# Mutating a minibinder against proteasome lid subunit RPN8/RPN11

The target is Actinomadura RPN8/RPN11, possibly a single domain of it: MLTIERAIVDKIIAHARADHPDEACGIVAGPEGSDRPARFIPMTNAERSPTYHSFDNDEWFRVANEMFDNDEEMIVHYHSHTSTEAYPSRTDLDYLRSSLADPRVHRVIVSTQAPDEVEFRSYLLVDGEPVEEEVQIVESYG

The starting binder is a 79-residue miniprotein: QRRFDFREAIDEIIEILDEMFDRGPRGAIRRFYQIVQKLNLNRAEFEEFMDEVLSRFSPEQRHKLRRFLDFAFEALYNQ

Folding the sequences together gives this model.
């Protein structure tokens, strides 16, 4: 289950809408070991593509340094789909099934194909396969 | 013969990652990226390379590095 503040969900959706029809991408960092998405970090899609996304290198270096310095880790990875539903593409599945994908990272996919009904879904790796999980949106972590 | 080049790169990456655990990451992440980019690895080769690197760290350290490497993969090889 992904427990996440509404303010962060709104920021993820706003980023996906703003970048449409290009795929948006980014992360939400949080304290190491917390499983708590705390710091929204939108990233530039270096591909500028409606079907692919990648991080800008200089942004990646900055964000990676910040996370290590602050004892943070990536809690959520997100990207958007602009013409398909919020389900992993073949390319997404190829990566998620690799030895490099971290099974503790929540993989959020947002679909902007229906702009009035933006789809927001989350996936975790279970035994090497991405499985949709429940999303619990909260006003604050308490 | 290409494999001995991987060995030198693996050793250099391990030193960089050890320093990140000891002193924090200043400049080390850029050096890591530059080394990996120079090797011009395809996705499968990169996975193999990083599995070898990770084998040199404790399970706890490996877990932390995996989150870093997951993020690094997006920067290096994301489609």
């Amino acid at each position: 289950m992904l427990t996440i503040e509404r303010a962060i969900v709104d920021k993820i959706i706003a980023h996906a809408r703003a970048d449409h029809p290009d795929e948006a991408c980014g992360i939400v960092a949080g304290p190491e070991g917390s499983d708590r998405p705390a710091r929204f970090i939108p990233m530039t899609n270096a591909e500028r593509s409606p079907t692919y996304h990648s991080f800008d290198n200089d942004e990646w270096f900055r964000v990676a340094n910040e996370m290590f310095d602050n004892d943070e880790e990536m809690i959520v990875h997100y990207h958007s789909h602009t013409s398909t539903e919020a389900y992993p593409s073949r390319t997404d599945l190829d990566y998620l099934r690799s030895s490099l994908a971290d099974p503790r990272v929540h993989r959020v996919i947002v679909s902007t194909q229906a702009p009035d009904e933006v789809e927001f879904r989350s996936y975790l790796l279970v035994d090497g396969e991405p499985v949709e999980e429940e999303v619990q949106i909260v006003e604050s972590y308490g | 013969q290409r494999r001995f080049d991987f060995r030198e790169a693996i050793d250099e990456i391990i030193e960089i990652l050890d320093e990140m655990f000891d002193r924090g990451p200043r400049g080390a992440i850029r050096r890591f990226y530059q080394i990996v980019q120079k090797l011009n690895l395809n996705r499968a080769e990169f996975e193999e390379f990083m599995d070898e690197v990770l084998s040199r760290f404790s399970p706890e350290q490996r877990h932390k590095l995996r989150r870093f490497l997951d993020f690094a993969f997006e920067a290096l090889y994301n489609q």

The site includes a helical face of the target (N57, W60, F61, N65, F68), strand residues such as E73 and M74, and loops around H53 and L100. All structures and outcomes here are computed, not measured. Each mutant is compared with the parent sequence, the best design up to that point.

## 1. F71->Y and E74->I

In binder helix 4, F71 sits among target F55, W60, M67 and M74, while E74 touches F55 and hydrogen-bonds to H77. Would these mutations make a poorer binder?

Result: No, a better one is predicted, and both carry forward. Y71 adds a hydrogen bond to the target's M74 backbone, and I74 packs against F55, W60 and M74. Either could help, by satisfying a polar group or covering hydrophobic surface.

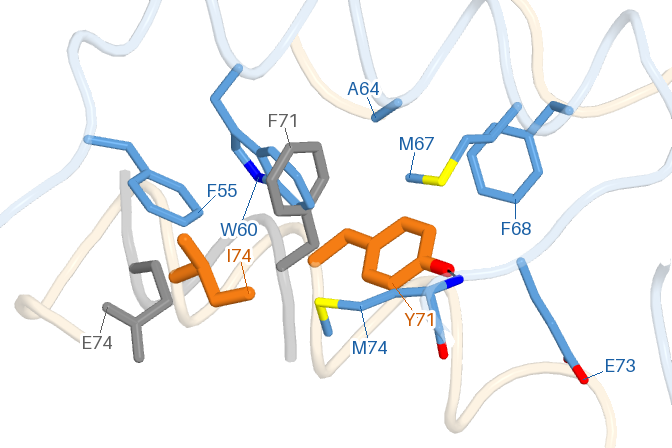
F71->Y and E74->I near target F55, W60, M67 and M74, with old side chains gray, new ones orange and target residues blue. The close-ups each come from a single predicted structure, whose polar contacts are dashed; some don't hold up in repeat predictions, and the text doesn't count them.

## 2. N40->G and Q79->R

Binder loop residue N40 has no lasting target contact, and terminal Q79 rests on target H77. Do these mutations weaken the interaction?

Result: Yes, in the prediction. R79 lies against target S54, G40 stays free, and binder G27 and A75 lose backbone hydrogen bonds. Glycine may loosen the loop, but its effect is not isolated.

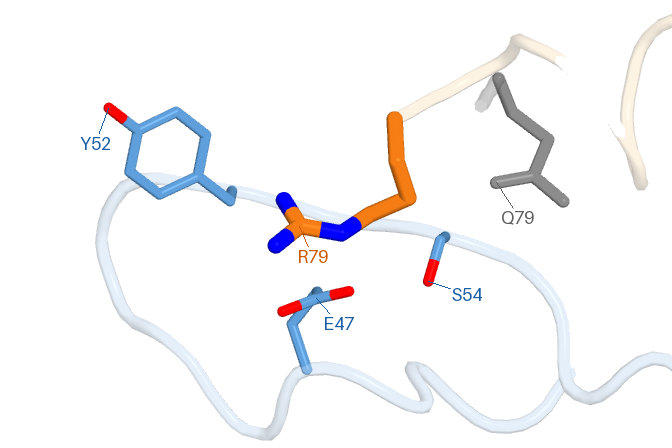
Q79->R near target E47, Y52 and S54, with the old binder overlaid on the new pose.

## 3. P25->Q and Y33->F

Binder loop residue P25 touches target F68, while Y33, in helix 2, touches F61 and hydrogen-bonds to N57. Is this mutant a weaker binder?

Result: Yes, it is computed to be weaker. Q25 makes no consistent contact, and F33 keeps F61 but lacks the hydroxyl for N57. Either loss could be responsible.

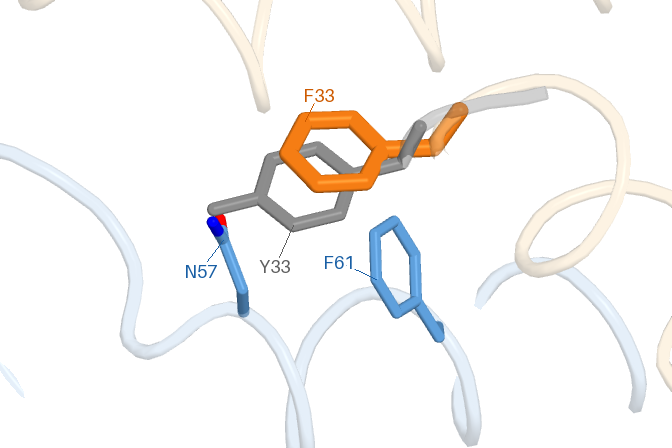
Y33->F beside target N57 and F61.

## 4. A75->F

Binder A75, in helix 4, touches target F61 and forms a backbone hydrogen bond with N57. Does the mutant bind more tightly or more loosely than the parent sequence?

Result: Far more loosely, by prediction, and no reliable bound arrangement emerges. A phenyl ring probably cannot fit here, though the uncertain structure cannot confirm that.

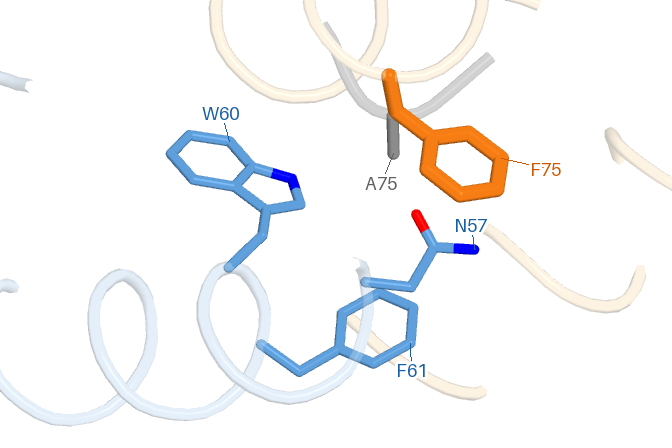
A75->F near target N57, W60 and F61.

## 5. G27->N and I74->Y

The binder's loop residue G27 makes a backbone hydrogen bond with target N65, and I74 contacts F55, W60 and M74. Would these mutations give a poorer binder?

Result: Yes, a poorer one is expected. N27 only grazes N65. Y74 keeps F55 and reaches target Y95 and H77, hydrogen-bonding to the latter, but leaves W60 and M74. That hydrophobic cover may matter, although both positions change.

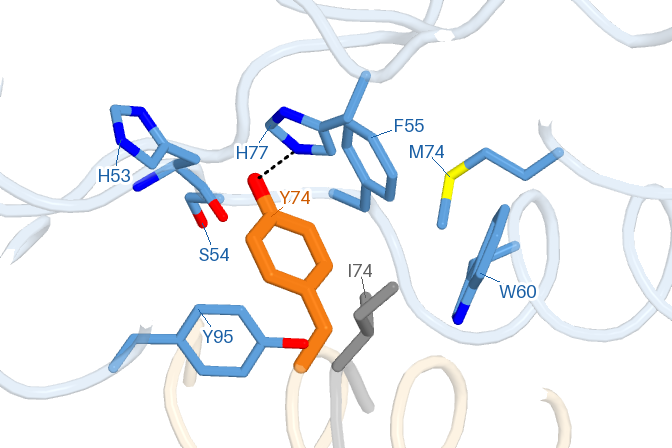
I74->Y among target F55, W60, M74, H77 and Y95.

## 6. Q79->R

Binder Q79 rests on target H77. Does this mutation alone weaken the interaction?

Result: No, the modelled interaction is essentially unaffected, and the parent sequence stays. R79 merely brushes target H53 and T91. This points to N40->G, or the combination, as the problem in mutant 2.

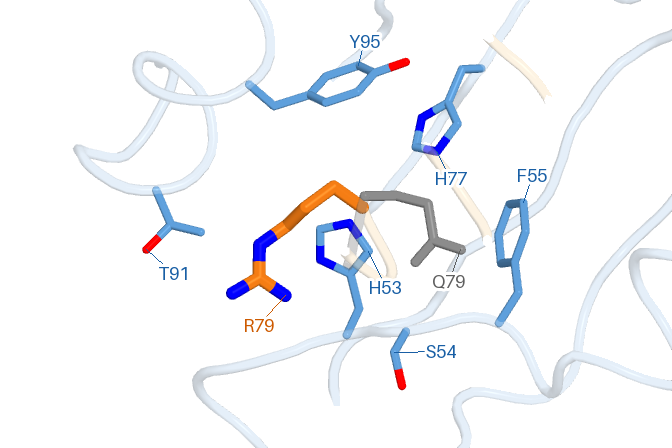
Q79->R near target H53, H77 and T91.

## 7. E47->L and Y71->F

Binder E47, in helix 3, skims target S98 and S99, while Y71 packs among W60, M67, F68 and M74. Do these mutations make a weaker binder?

Result: No, predicted binding is about unchanged, so neither is kept. The binder shifts, L47 meets target S98 and L100, and F71 loses the M74 hydrogen bond but gains contacts including F55 and V63. Extra packing may offset the lost bond.

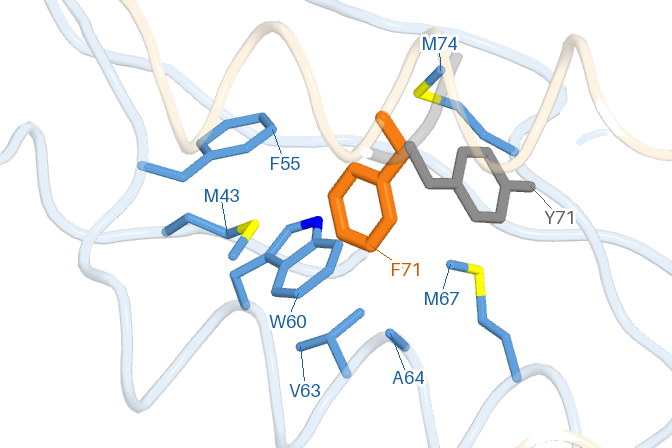
Y71->F among target F55, W60, V63, M67 and M74.

## 8. R67->L and Y71->M

In binder helix 4, R67 forms salt bridges with target E32 and E73, and Y71 hydrogen-bonds to the M74 backbone. Is this mutant's binding tighter or looser?

Result: Looser, the model indicates. L67 touches E73 without any charge pairing. M71 still contacts W60, M67 and M74, but has neither ring nor hydroxyl. Either mutation might account for the decline.

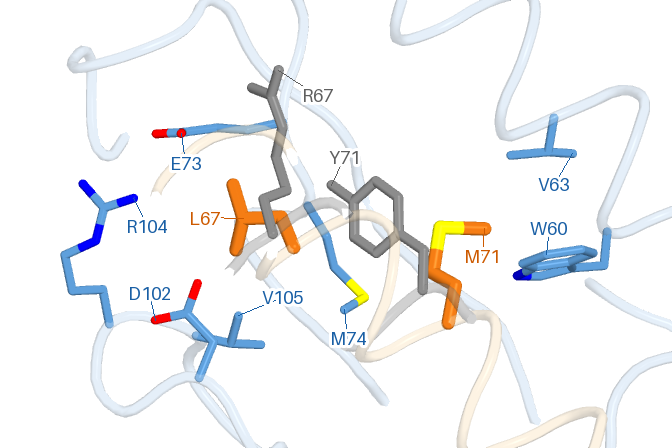
R67->L and Y71->M near target W60, E73 and M74.

## 9. G27->N and R67->H

Binder G27 hydrogen-bonds to target N65, while R67 pairs with E32 and E73 and touches F68. Would the mutant be a poorer binder?

Result: No, it is predicted to be about as good, and the parent sequence stands. N27 loses N65 and H67 touches only E73. New packing by binder M20 and F21 on target F68 may compensate.

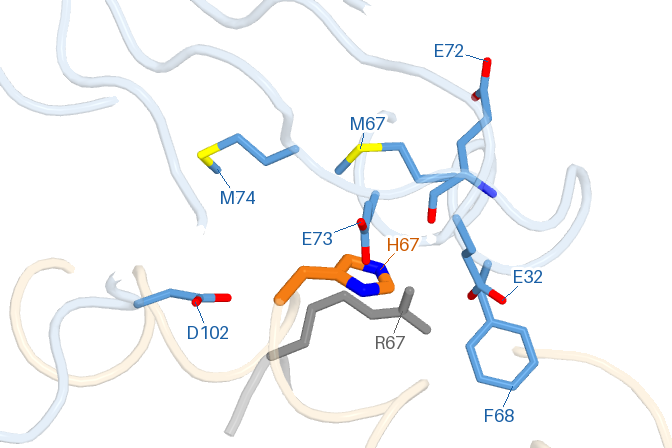
R67->H near target E32, F68 and E73.

## 10. R30->E

Binder R30, in helix 2, lies against target F61 and forms a salt bridge with D58. Does reversing its charge weaken the interaction?

Result: No, the computed interaction tightens, and E30 carries forward. It keeps F61 and hydrogen-bonds to target N65. That bond may suit this spot better than the salt bridge, which was possibly solvent-exposed and worth little.

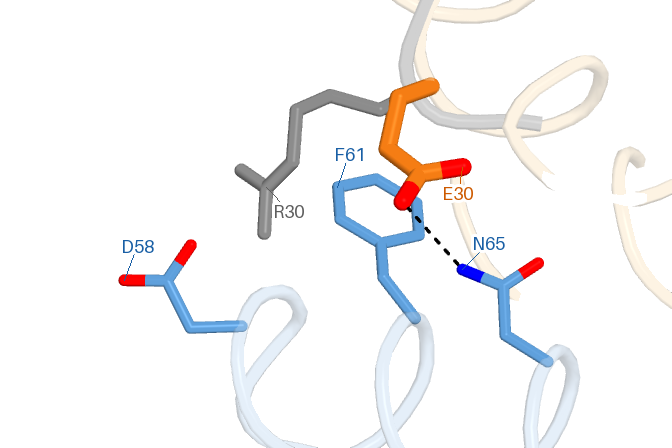
R30->E near target D58, F61 and N65.

## 11. R66->E and N78->S

Binder R66, in helix 4, touches target P103, and N78, in the tail, touches S54. Is this mutant a weaker binder?

Result: No, expected binding is much the same, and neither mutation is kept. E66 sits near the like-charged target D102, and S78 only skims E47, H53 and S54. A new backbone bond from binder Q79 to H53 may balance these drawbacks.

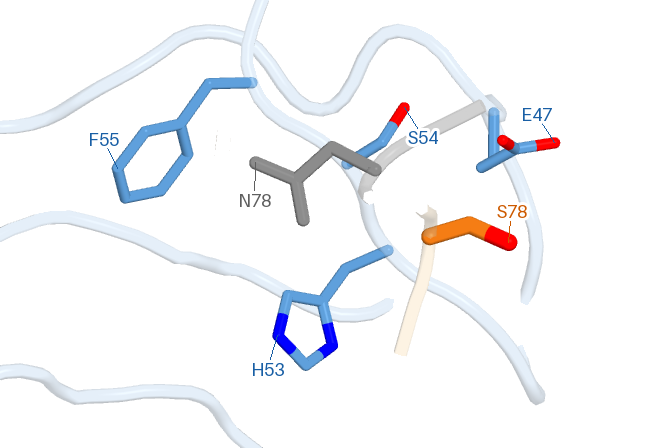
N78->S near target E47, H53 and S54.

## 12. D70->E

Binder D70, in helix 4, forms a salt bridge with target R107 and hydrogen-bonds to the backbone of D102, despite its like charge. Does the mutant bind more tightly or more loosely?

Result: Neither; it is predicted to bind about as well, so D70 stays. E70 keeps both interactions and adds a hydrogen bond to target Y95, while binder Y33 loses its bond to N57. Either acid appears to serve.

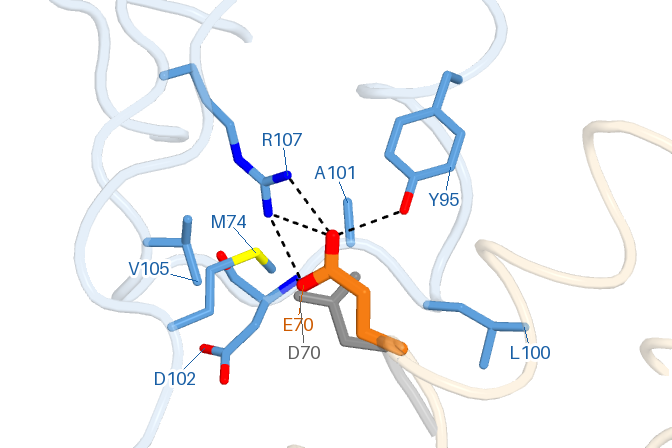
D70->E near target Y95, D102 and R107.

## 13. R67->I

Binder R67 pairs with target E32 and E73 and hydrogen-bonds to the E72 backbone. Would isoleucine here make a poorer binder?

Result: Yes, a far poorer one is predicted. The binder shifts, putting I67 against target W60, A64 and M67, and binder R26 loses its salt bridge to D69. Since histidine is tolerated in mutant 9, the cause may be a hydrophobic residue disturbing the placement rather than lost charge alone.

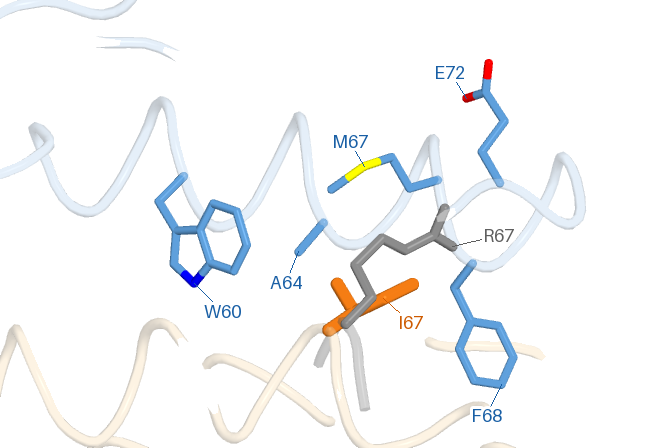
R67->I near target W60, A64 and M67, with the old binder overlaid on the new pose.

## 14. R43->L and N78->Q

Binder R43, in helix 3, hydrogen-bonds to the target's D94 backbone, and N78 touches S54. Do these mutations weaken the interaction?

Result: No, it tightens in the model, and both carry forward. L43 and Q78 make only glancing contacts, which explain little. The gain may be indirect, as binder E47 now hydrogen-bonds to target S98, and binder Q79 to the H53 backbone.

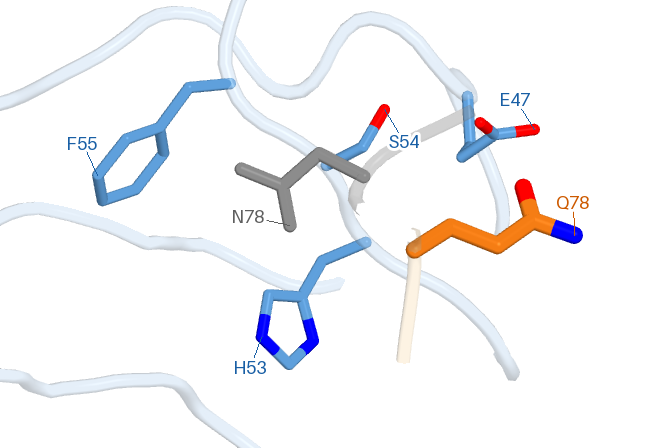
N78->Q near target E47, H53, S54 and F55.

## 15. G27->N and Q79->M

Binder G27 hydrogen-bonds to target N65, while Q79 packs against Y95 and H53, bonding to the latter's backbone. Is the mutant a weaker binder?

Result: Yes, weaker binding is predicted. M79 preserves those contacts and N27 adds a bond to N65, but binder E30 loses its own. The two may compete for N65, though methionine's role is not separated out.

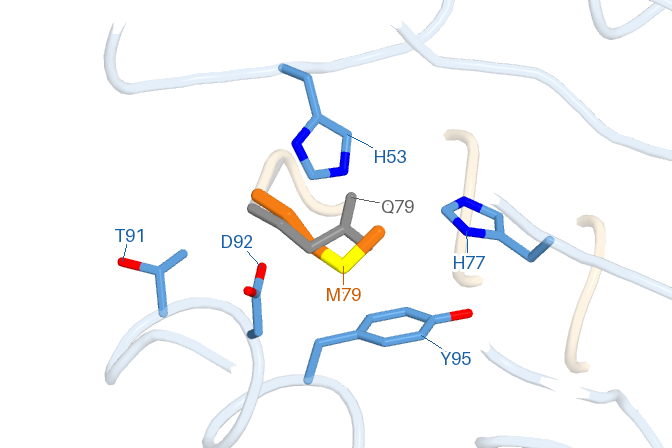
Q79->M near target H53 and Y95.

## 16. D70->K

Binder D70 pairs with target R107 and lies against A101 and D102. Does this mutant bind more tightly or more loosely?

Result: More loosely, as computed. K70 gains a salt bridge with D102, but loses R107 and the D102 backbone bond and approaches positively charged target R104. Together with mutant 12, this suggests that the position prefers an acid.

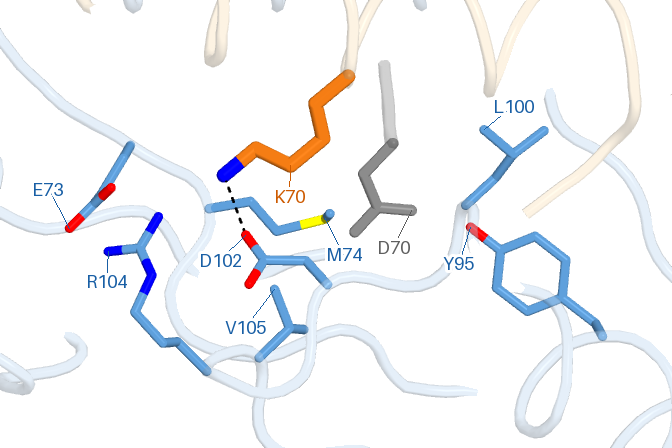
D70->K near target D102 and R104.

## 17. Q79->R

Binder Q79 now touches target H53 and Y95, with a backbone bond to H53. Would arginine make this parent sequence a poorer binder?

Result: No, a better one is predicted, and R79 is kept. It retains the H53 backbone bond, packs against target Y52 and forms a salt bridge with target E47. The same mutation is neutral in mutant 6, so the intervening changes probably position the tail to use it.

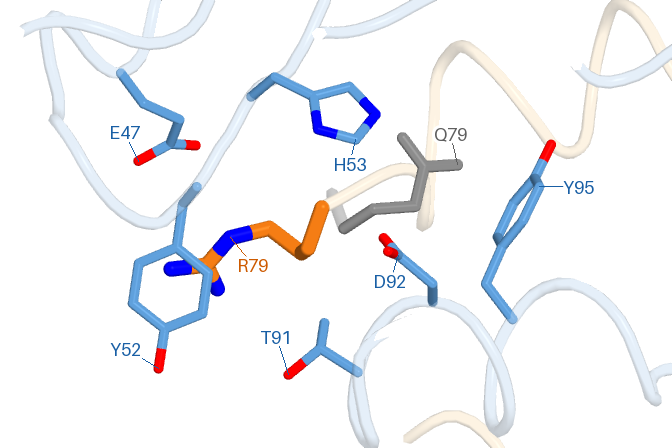
Q79->R near target E47, Y52 and H53.

## What the target wants from a binder

The best design, mutant 17, has a confidently modelled interface and is predicted to bind far better than the starting binder: QRRFDFREAIDEIIEILDEMFDRGPRGAIERFYQIVQKLNLNLAEFEEFMDEVLSRFSPEQRHKLRRFLDYAFIALYQR

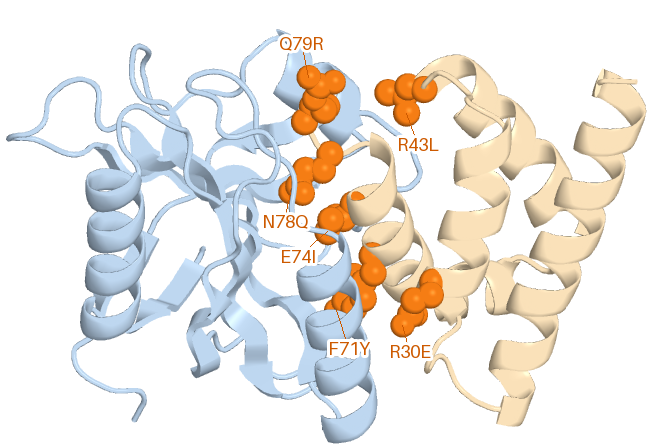
The final complex, with the target pale blue, the binder pale orange and side chains that differ from the start as orange spheres.

The predictions favor a hydrophobic center on binder helix 4: an aromatic residue at 71 and isoleucine at 74 against target W60 and M74, with small alanine at 75. Binder F46, L69 and F73 cover target L100.

Around that center, they favor an acid at binder position 70 for target R107, a polar residue such as arginine at 67 by target E32 and E73, and glutamate at 30 for target N65. Arginine at 79 reaches target E47 in the design carrying E30, L43 and Q78. Binder P25, G27 and Y33 are reasonable to retain, though none is tested alone.

The predictions argue against a bulky ring at binder position 75, isoleucine at 67 and lysine at 70.